# Fitting a helical minibinder to a single-stranded DNA-binding protein

A protein surface that mixes greasy and charged side chains poses two chemical problems at once. A partner must cover the nonpolar groups snugly, and it must offer the neighbouring charges something in exchange for the water they lose. Our site, built mostly from β-strands on a single-stranded DNA-binding protein from Bacteroidaceae, is such a surface.

Target sequence: MNLIILTGNVGNDPEIRTVGDSKVALISLGVTKRGYTTKDGRKIEDRTTWFRVGIWRGLAEVVEKFVKKGDRLSVVGEMLSREYEKDGVKYTAWEVTASEIELLTPKKDGNKASSPTQSAPASQAAKEDDDQLPF

Starting binder, 65 residues: DEESEEEERLAMRLAWAAIELEEAFENRDGEEFERLVREDYEEFSGHPRLRAEFEEFLEELRRRA

Folding the sequences together gives this model.
């Protein structure tokens, strides 16, 4: 079983492509754990982890139409790691293929009031909303 | 249905590879571009249709030069 559940903010406007006969949307999703100050006065900084998220076909159309940089989004999917080396340094890319998406940005424009239901949005309802970042 | 899952994985890899190659091309980073071509070409070696699509993408980029 391979399952990941993420809630975060979109880092850039979605990239839309076609592979074979299928539309795919590609985004970066930033998931932030807020920092704090310890009782000793040490600062623990915010930590943002970036995930590459690929979204297929009908969900990709929703992303293309309704998702932009800075929007809040929940994703359910599978995660794979891909390792690569550049200039002698090893890197890991974390790549997620979405099976469900929930649009969380509270927009009041007319078309946003009728945002499509694409997944089981309740799966992320317990998440804190204070993780939002501007990117 | 393991073949379908592998095909989807490779198709997703191709979508990401296209972005990475375009960035390397636009940045004139020839070493990164050649690395990406080498690594991704091997990834698609077992899937003729996706390999052909990858090759067609590379030809399109080279026509921009």
């Amino acid at each position: 079983m391979n399952l990941i559940i993420l809630t975060g903010n979109v880092g850039n406007d979605p990239e839309i492509r076609t592979v074979g006969d299928s539309k795919v949307a590609l985004i970066s999703l930033g998931v932030t754990k807020r920092g704090y100050t310890t009782k000793d006065g040490r600062k623990i900084e915010d930590r943002t982890t970036w995930f590459r998220v690929g979204i297929w076909r009908g969900l990709a159309e929703v992303v293309e139409k309704f998702v932009k940089k800075g929007d809040r989004l929940s994703v359910v999917g599978e995660m794979l790691s891909r390792e690569y080396e550049k200039d002698g340094v090893k890197y890991t890319a974390w790549e997620v293929t979405a099976s469900e998406i929930e649009l969380l940005t509270p927009k009041k424009d007319g078309n946003k009031a009728s945002s499509p239901t694409q997944s089981a949005p309740a799966s992320q309802a317990a998440k804190e909303d204070d993780d939002q970042l501007p990117f | 249905d393991e073949e379908s899952e592998e095909e989807e994985r490779l198709a997703m890899r191709l979508a990401w590879a296209a972005i990475e190659l375009e960035e390397a091309f636009e940045n004139r980073d020839g070493e990164e571009f050649e690395r990406l071509v080498r690594e991704d070409y091997e990834e698609f070696s077992g899937h003729p249709r996706l390999r052909a699509e990858f090759e067609e993408f590379l030809e399109e980029l080279r026509r921009r030069a």

All structures and binding effects described here, however plausible, are computed predictions and have not been measured.

The binder lays helix 1 across the target's strands, with helices 2 and 3 touching the edges of the site. Each design makes its swaps in the current lead, which at first is the starting binder. Swaps always refer to binder residues, and target residues are identified as such.

## E32P + E53P

Here E32P + E53P sharply lowers predicted binding. In the lead, E32 on helix 2 forms a salt bridge with target K86, while E53 on helix 3 hydrogen-bonds to the backbone of target G20. The variant has no reliable placement. Proline lacks both the charge and the backbone NH that a helix needs, so the damage may extend to the fold.

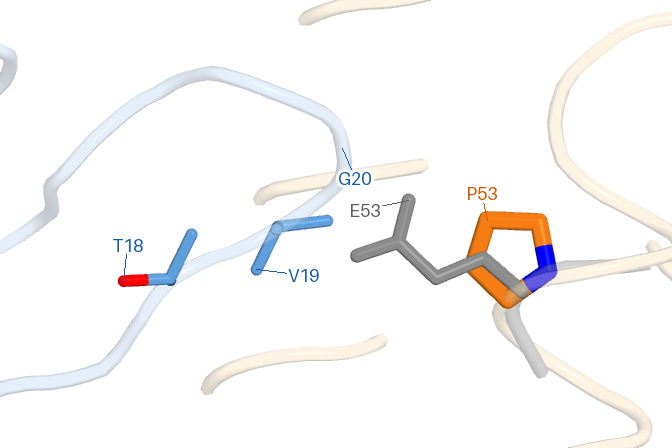
E53P beside target T18, V19 and G20, with the old side chain gray, the new one orange and target residues blue. These views use one predicted model apiece and draw its polar contacts as dashes; the description keeps to bonds found in a majority of the models.

## E8H + L14W

Compared with the current lead, E8H + L14W produces far looser modelled binding. On helix 1, E8 rests against target W56 and pairs with target R57, while L14 meets target V19. No trustworthy complex emerges. Histidine gives up the negative charge and tryptophan adds considerable bulk, so either could be responsible.

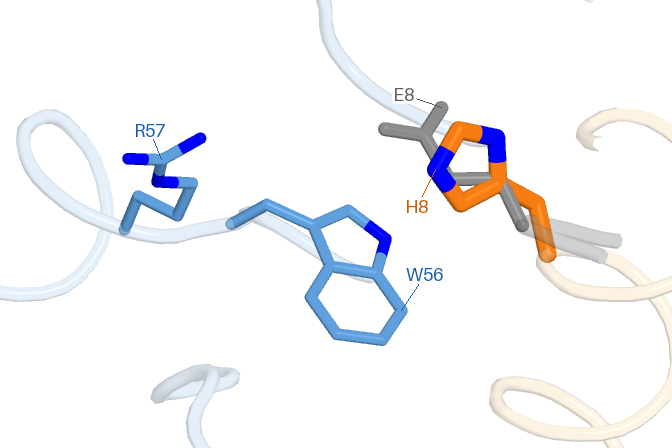
E8H near target W56 and R57.

## A11M + E53Q

The binder is altered by A11M + E53Q, and its predicted grip stays about the same. A11 on helix 1 touches target W56, and the longer methionine also reaches target V19. Q53 keeps the glutamate's contacts and adds a hydrogen bond to the backbone of target T18. New contacts do not guarantee a gain, and the lead stands.

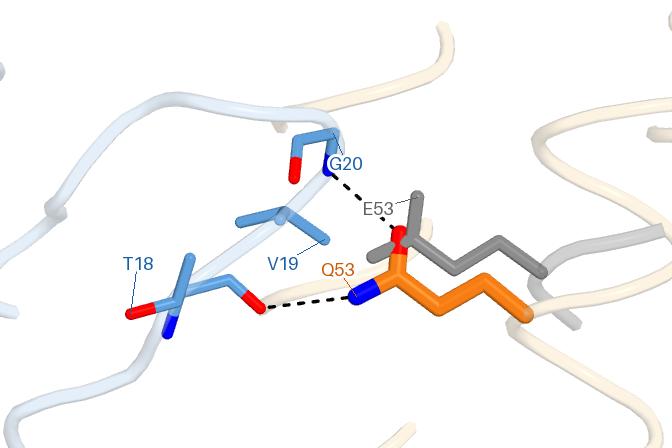
E53Q alongside target T18, V19 and G20.

## E8R + E53Q

What E8R + E53Q does is reduce expected binding. Q53 makes the same contacts as in the previous design, whereas R8 loses the salt bridge to target R57 and only grazes target W56. Placing a positive charge near an arginine is the likelier cause.

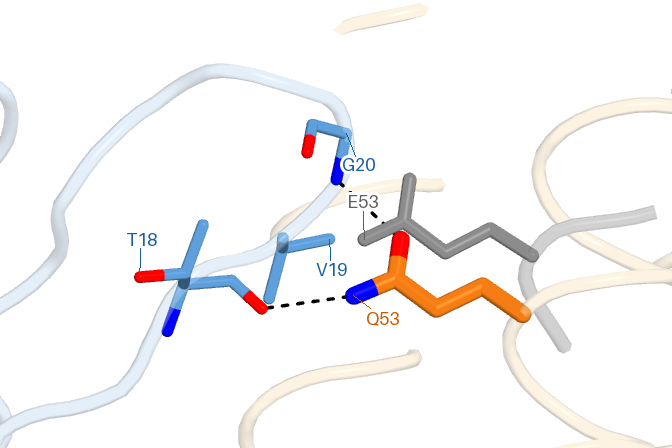
E53Q with target T18, V19 and G20.

## A18E + E20K

For the A18E + E20K variant, predicted affinity falls. Both positions lie on helix 1. E18 turns a simple contact with target R17 into a salt bridge, but K20 abandons the bridges to target R52 and R82 and finds no lasting partner. The loss at that arginine pair probably outweighs the gain.

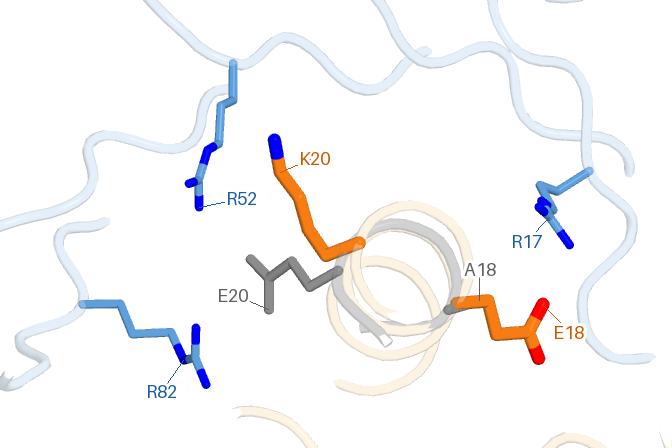
E20K and A18E with target R17, R52 and R82.

## E53F + F57E

Here E53F + F57E lowers computed binding. F53 leans on target G20, but its ring cannot make the glutamate's hydrogen bond, and the contact with target V19 goes too. Position 57, also on helix 3, only brushes target R17 before and after. A charge there may also disturb the binder's own packing.

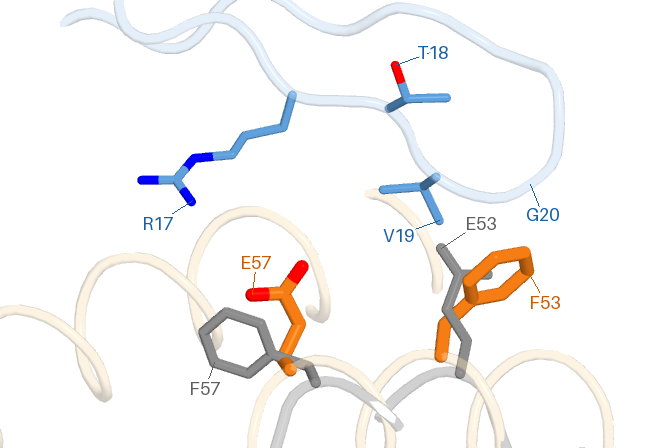
E53F and F57E near target R17, T18, V19 and G20.

## A15R + A18Q

Against the current lead, A15R + A18Q produces much looser predicted binding, with no dependable binding geometry. These helix 1 alanines sit against target L26 and R17, respectively. A long, charged arginine seems poorly suited to a spot where a methyl group meets leucine, though glutamine may contribute to the loss.

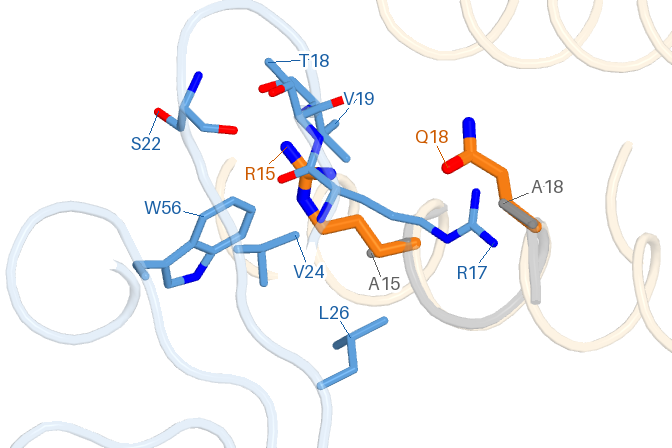
A15R and A18Q, laid onto the earlier design's pose, near target R17, V19, V24 and L26.

## A18M + E39D

The binder is altered by A18M + E39D, and its modelled grip tightens. M18 still lies against target R17, where its flexible, nonpolar chain could cover more of the arginine's hydrocarbon stem. On helix 2, the shorter D39 gives up faint contacts with target Y84 and E85. Neither swap can be credited alone, and both pass into the new lead.

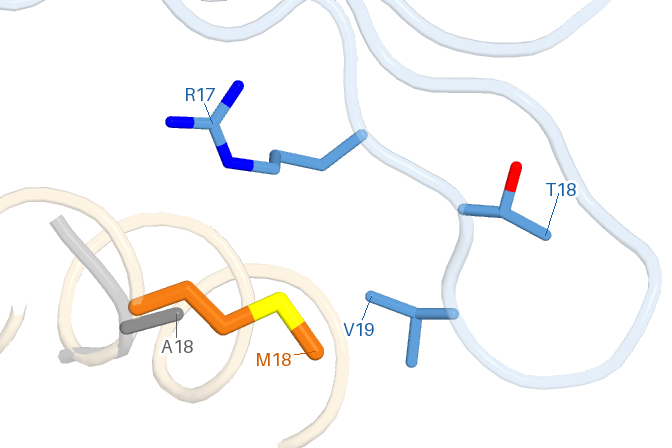
A18M beside target R17, T18 and V19.

## M12W + I19R

What M12W + I19R does is greatly reduce predicted binding. On helix 1, M12 nestles among target V24, G54 and W56, while I19 touches target E15, R17 and L26. The variant cannot be placed with confidence. A rigid indole may not fit where methionine bends, and arginine brings a charge to a largely nonpolar contact.

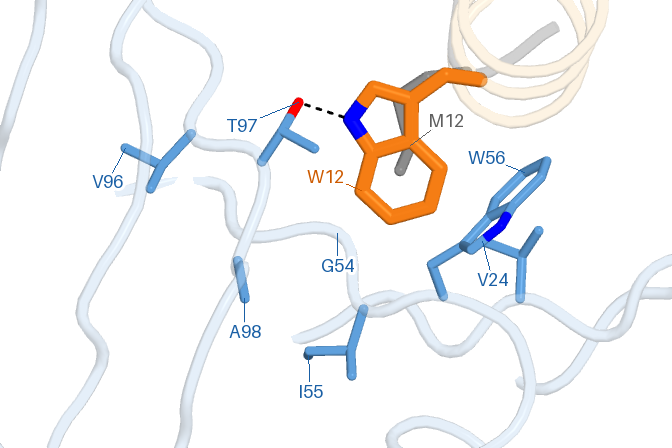
M12W among target V24, G54, W56 and T97.

## R13Q + E20Y

For the R13Q + E20Y variant, expected affinity falls. R13 on helix 1 bridges to target E95 but sits near the like charges of target R52 and R82. Q13 removes attraction and repulsion together, keeping only its contact with target R82. Y20 hydrogen-bonds to target R52 and E95, apparently a poor trade for the glutamate's salt bridges.

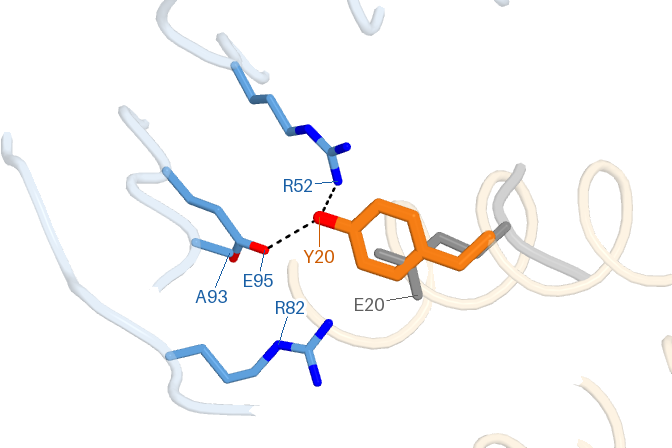
E20Y with target R52, R82 and E95.

## D29M + R35Y

Here D29M + R35Y lowers predicted binding. Loop residue 29, previously without a stable partner, now just reaches target K86. On helix 2, R35 lay against target Y84 and K86, whereas Y35 shifts to target E85. The binder's E32 also loses its salt bridge to target K86, which may explain part of the decline.

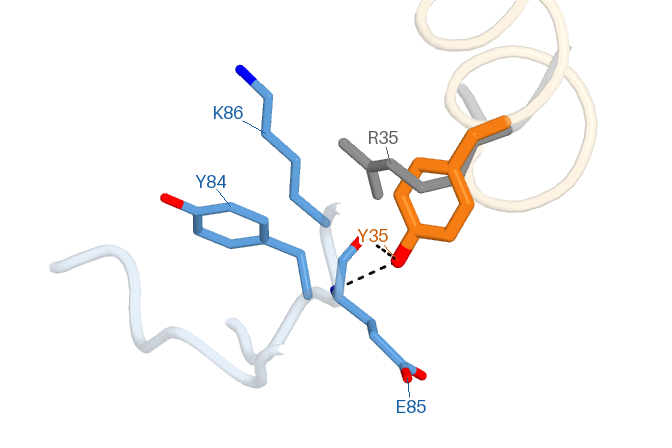
R35Y next to target Y84, E85 and K86.

## R13M + A15R

Relative to the current lead, R13M + A15R produces far looser computed binding, and no credible arrangement is found. Methionine cannot maintain the salt bridge from position 13 to target E95. Both designs containing A15R behave this way, which suggests there is little room above target L26, although the swap is never tested alone.

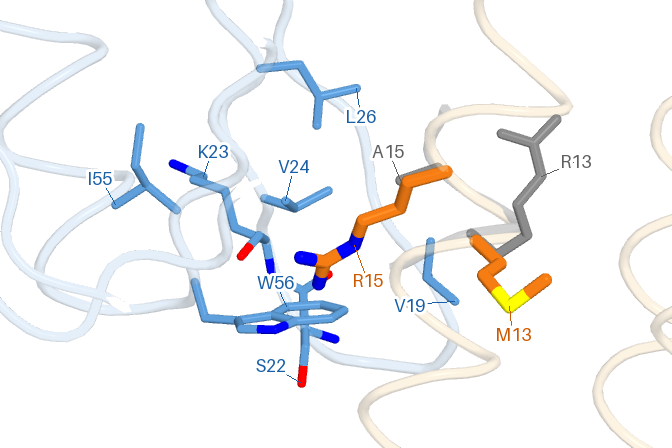
A15R and R13M, laid onto the earlier design's pose, with target V19, V24, L26 and W56.

## A11S + L14V

The binder is altered by A11S + L14V, and its predicted grip loosens. S11 still meets target W56, and V14 makes firmer contact with target V19 than leucine does in this lead, so the contacts do not explain the result. Both new residues favor helices less than those they replace, which may matter.

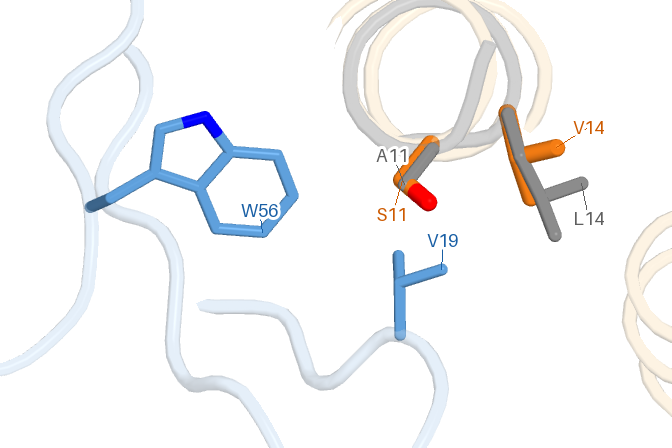
A11S and L14V beside target V19 and W56.

## A11M + E23K

What A11M + E23K does is boost modelled binding. M11 again spans target V19 and W56. Farther along helix 1, E23 had no regular partner, but K23 rests on target F135 and hydrogen-bonds to its backbone. The binder's W16 and I19 now touch that phenylalanine too.

Target F135 ends an acidic tail, which lysine should suit better than glutamate, though such tails are often mobile. A11M gave no predicted gain alongside E53Q, hinting that K23 matters, but the lead has changed since then. Both swaps are carried forward.

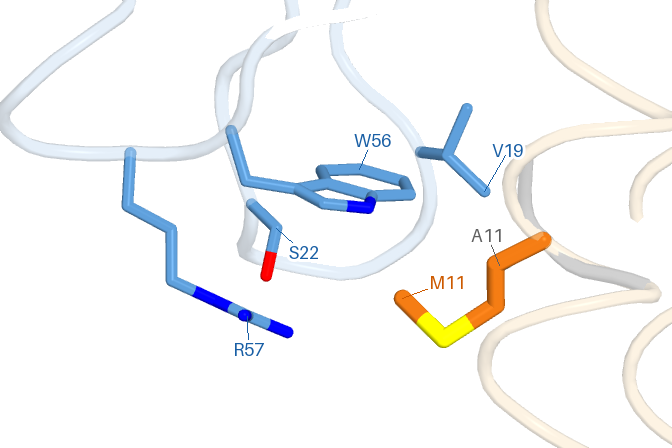
A11M with target V19, S22, W56 and R57.

## R9F + I19V

For the R9F + I19V variant, predicted affinity falls. F9 on helix 1 contacts target L80, as arginine did. The smaller V19 in the binder keeps target E15, R17 and L26 but loses target F135. The binder's W16 also loses that contact and K23 its hydrogen bond, so isoleucine may help seat the tail.

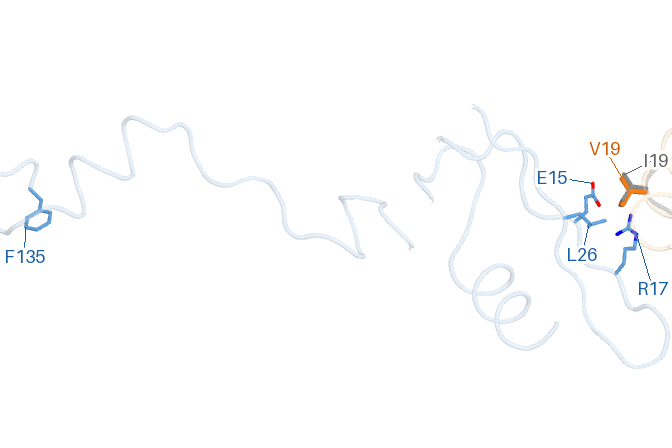
I19V with target E15, R17, L26 and F135.

## M18R + L50T

Here M18R + L50T lowers expected binding by a wide margin. R18 trades the packing against target R17 for a hydrogen bond to the backbone of target T18, plausibly because the two arginines repel. On helix 3, T50 loses leucine's slight contact with target V19, and the binder's E53 loses that contact as well.

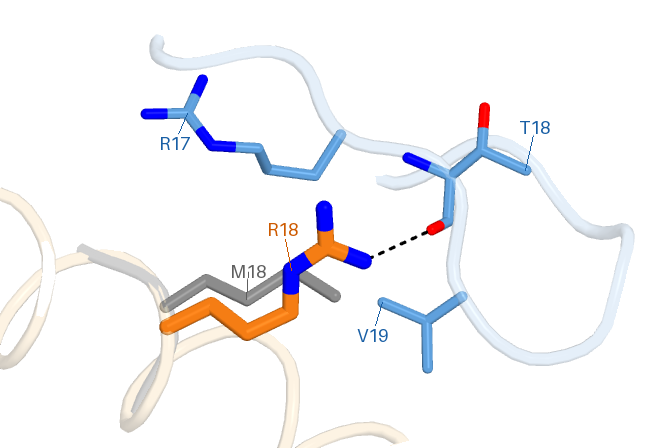
M18R near target R17, T18 and V19.

## E5L + R9F

Compared with the current lead, E5L + R9F produces much looser predicted binding. Early in helix 1, previously unengaged position 5 now touches target E78, and F9 spreads beyond target L80 to neighbours including E78, M79 and T97. Meanwhile the binder's M12 leaves target V24 and W56, and L14 leaves target V19. The new contacts seem to pull the helix off its central footing.

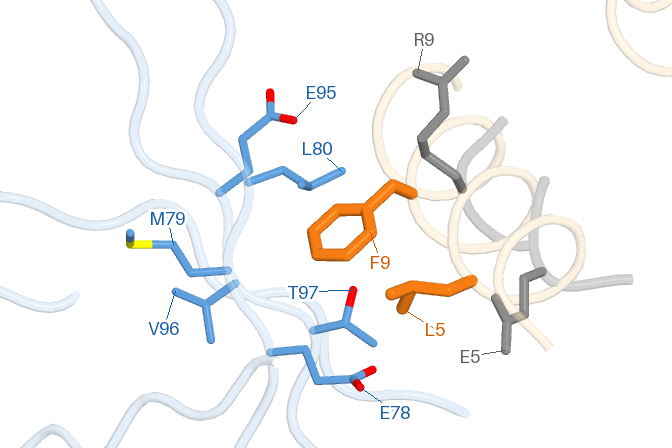
R9F and E5L with target E78, M79, L80, E95, V96 and T97.

## R9F + D39E

The binder is altered by R9F + D39E, and its computed grip loosens. F9 retains the contact with target L80, and position 39 has no persistent partner as either acid. The contacts offer no clear cause, although every design containing R9F has a poorer prediction than its lead.

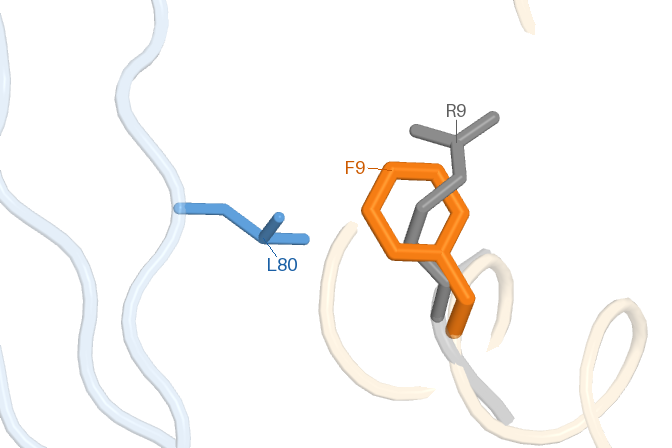
R9F against target L80.

## R13T + R35F

What R13T + R35F does is reduce predicted binding. F35 settles onto target Y84, E85 and K86, which arginine only skims in this lead. T13, however, loses the salt bridge to target E95 and scarcely reaches target R82. Extra aromatic packing at the edge does not appear to compensate.

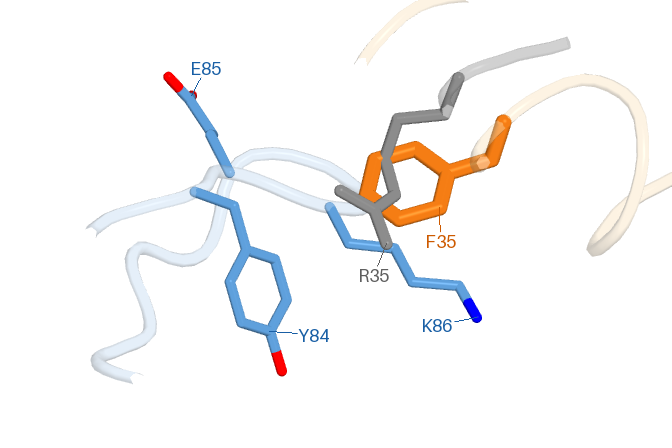
R35F beside target Y84, E85 and K86.

## The final lead

The best design combines A11M + A18M + E23K + E39D. It is predicted to bind far better than the starting binder, and its interface is modelled with confidence.

Final sequence: DEESEEEERLMMRLAWAMIELEKAFENRDGEEFERLVRDDYEEFSGHPRLRAEFEEFLEELRRRA

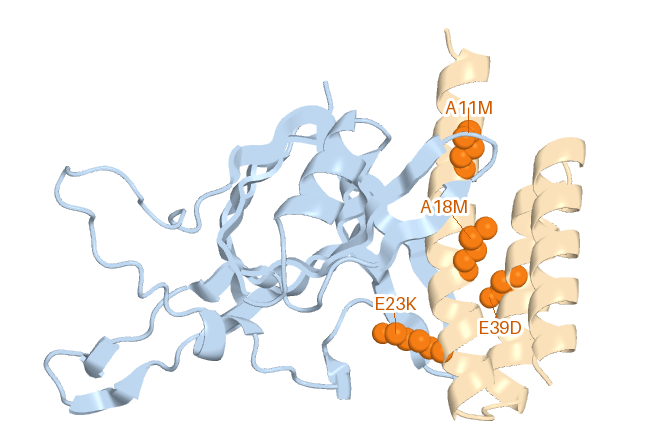
The final complex, with the target pale blue, the binder pale orange and side chains that differ from the start as orange spheres.

## What this target wants

The predictions favor a nonpolar stripe along binder helix 1. Flexible M11 and M12 cover the patch around target V19, V24 and W56, while small A15 and large W16 share target L26. M18 lies along target R17, and I19 reaches both target L26 and F135.

Around that stripe, they favor matched charges: binder E8 with target R57, R13 with target E95, E20 with target R52 and R82, E22 with target R17, and E32 with target K86. Binder K23 and E53 add hydrogen bonds to the target backbone at F135 and G20, respectively.

Because the swaps come in pairs, individual preferences remain inferences. With that caution, the predictions argue against arginine at binder positions 15, 18 and 19, charge reversal at 8 or 20, replacing R13, aromatic rings at 9, 12, 14, 35 or 53, and proline within the helices. They favor added contact only where it leaves the central packing and the key salt bridges intact.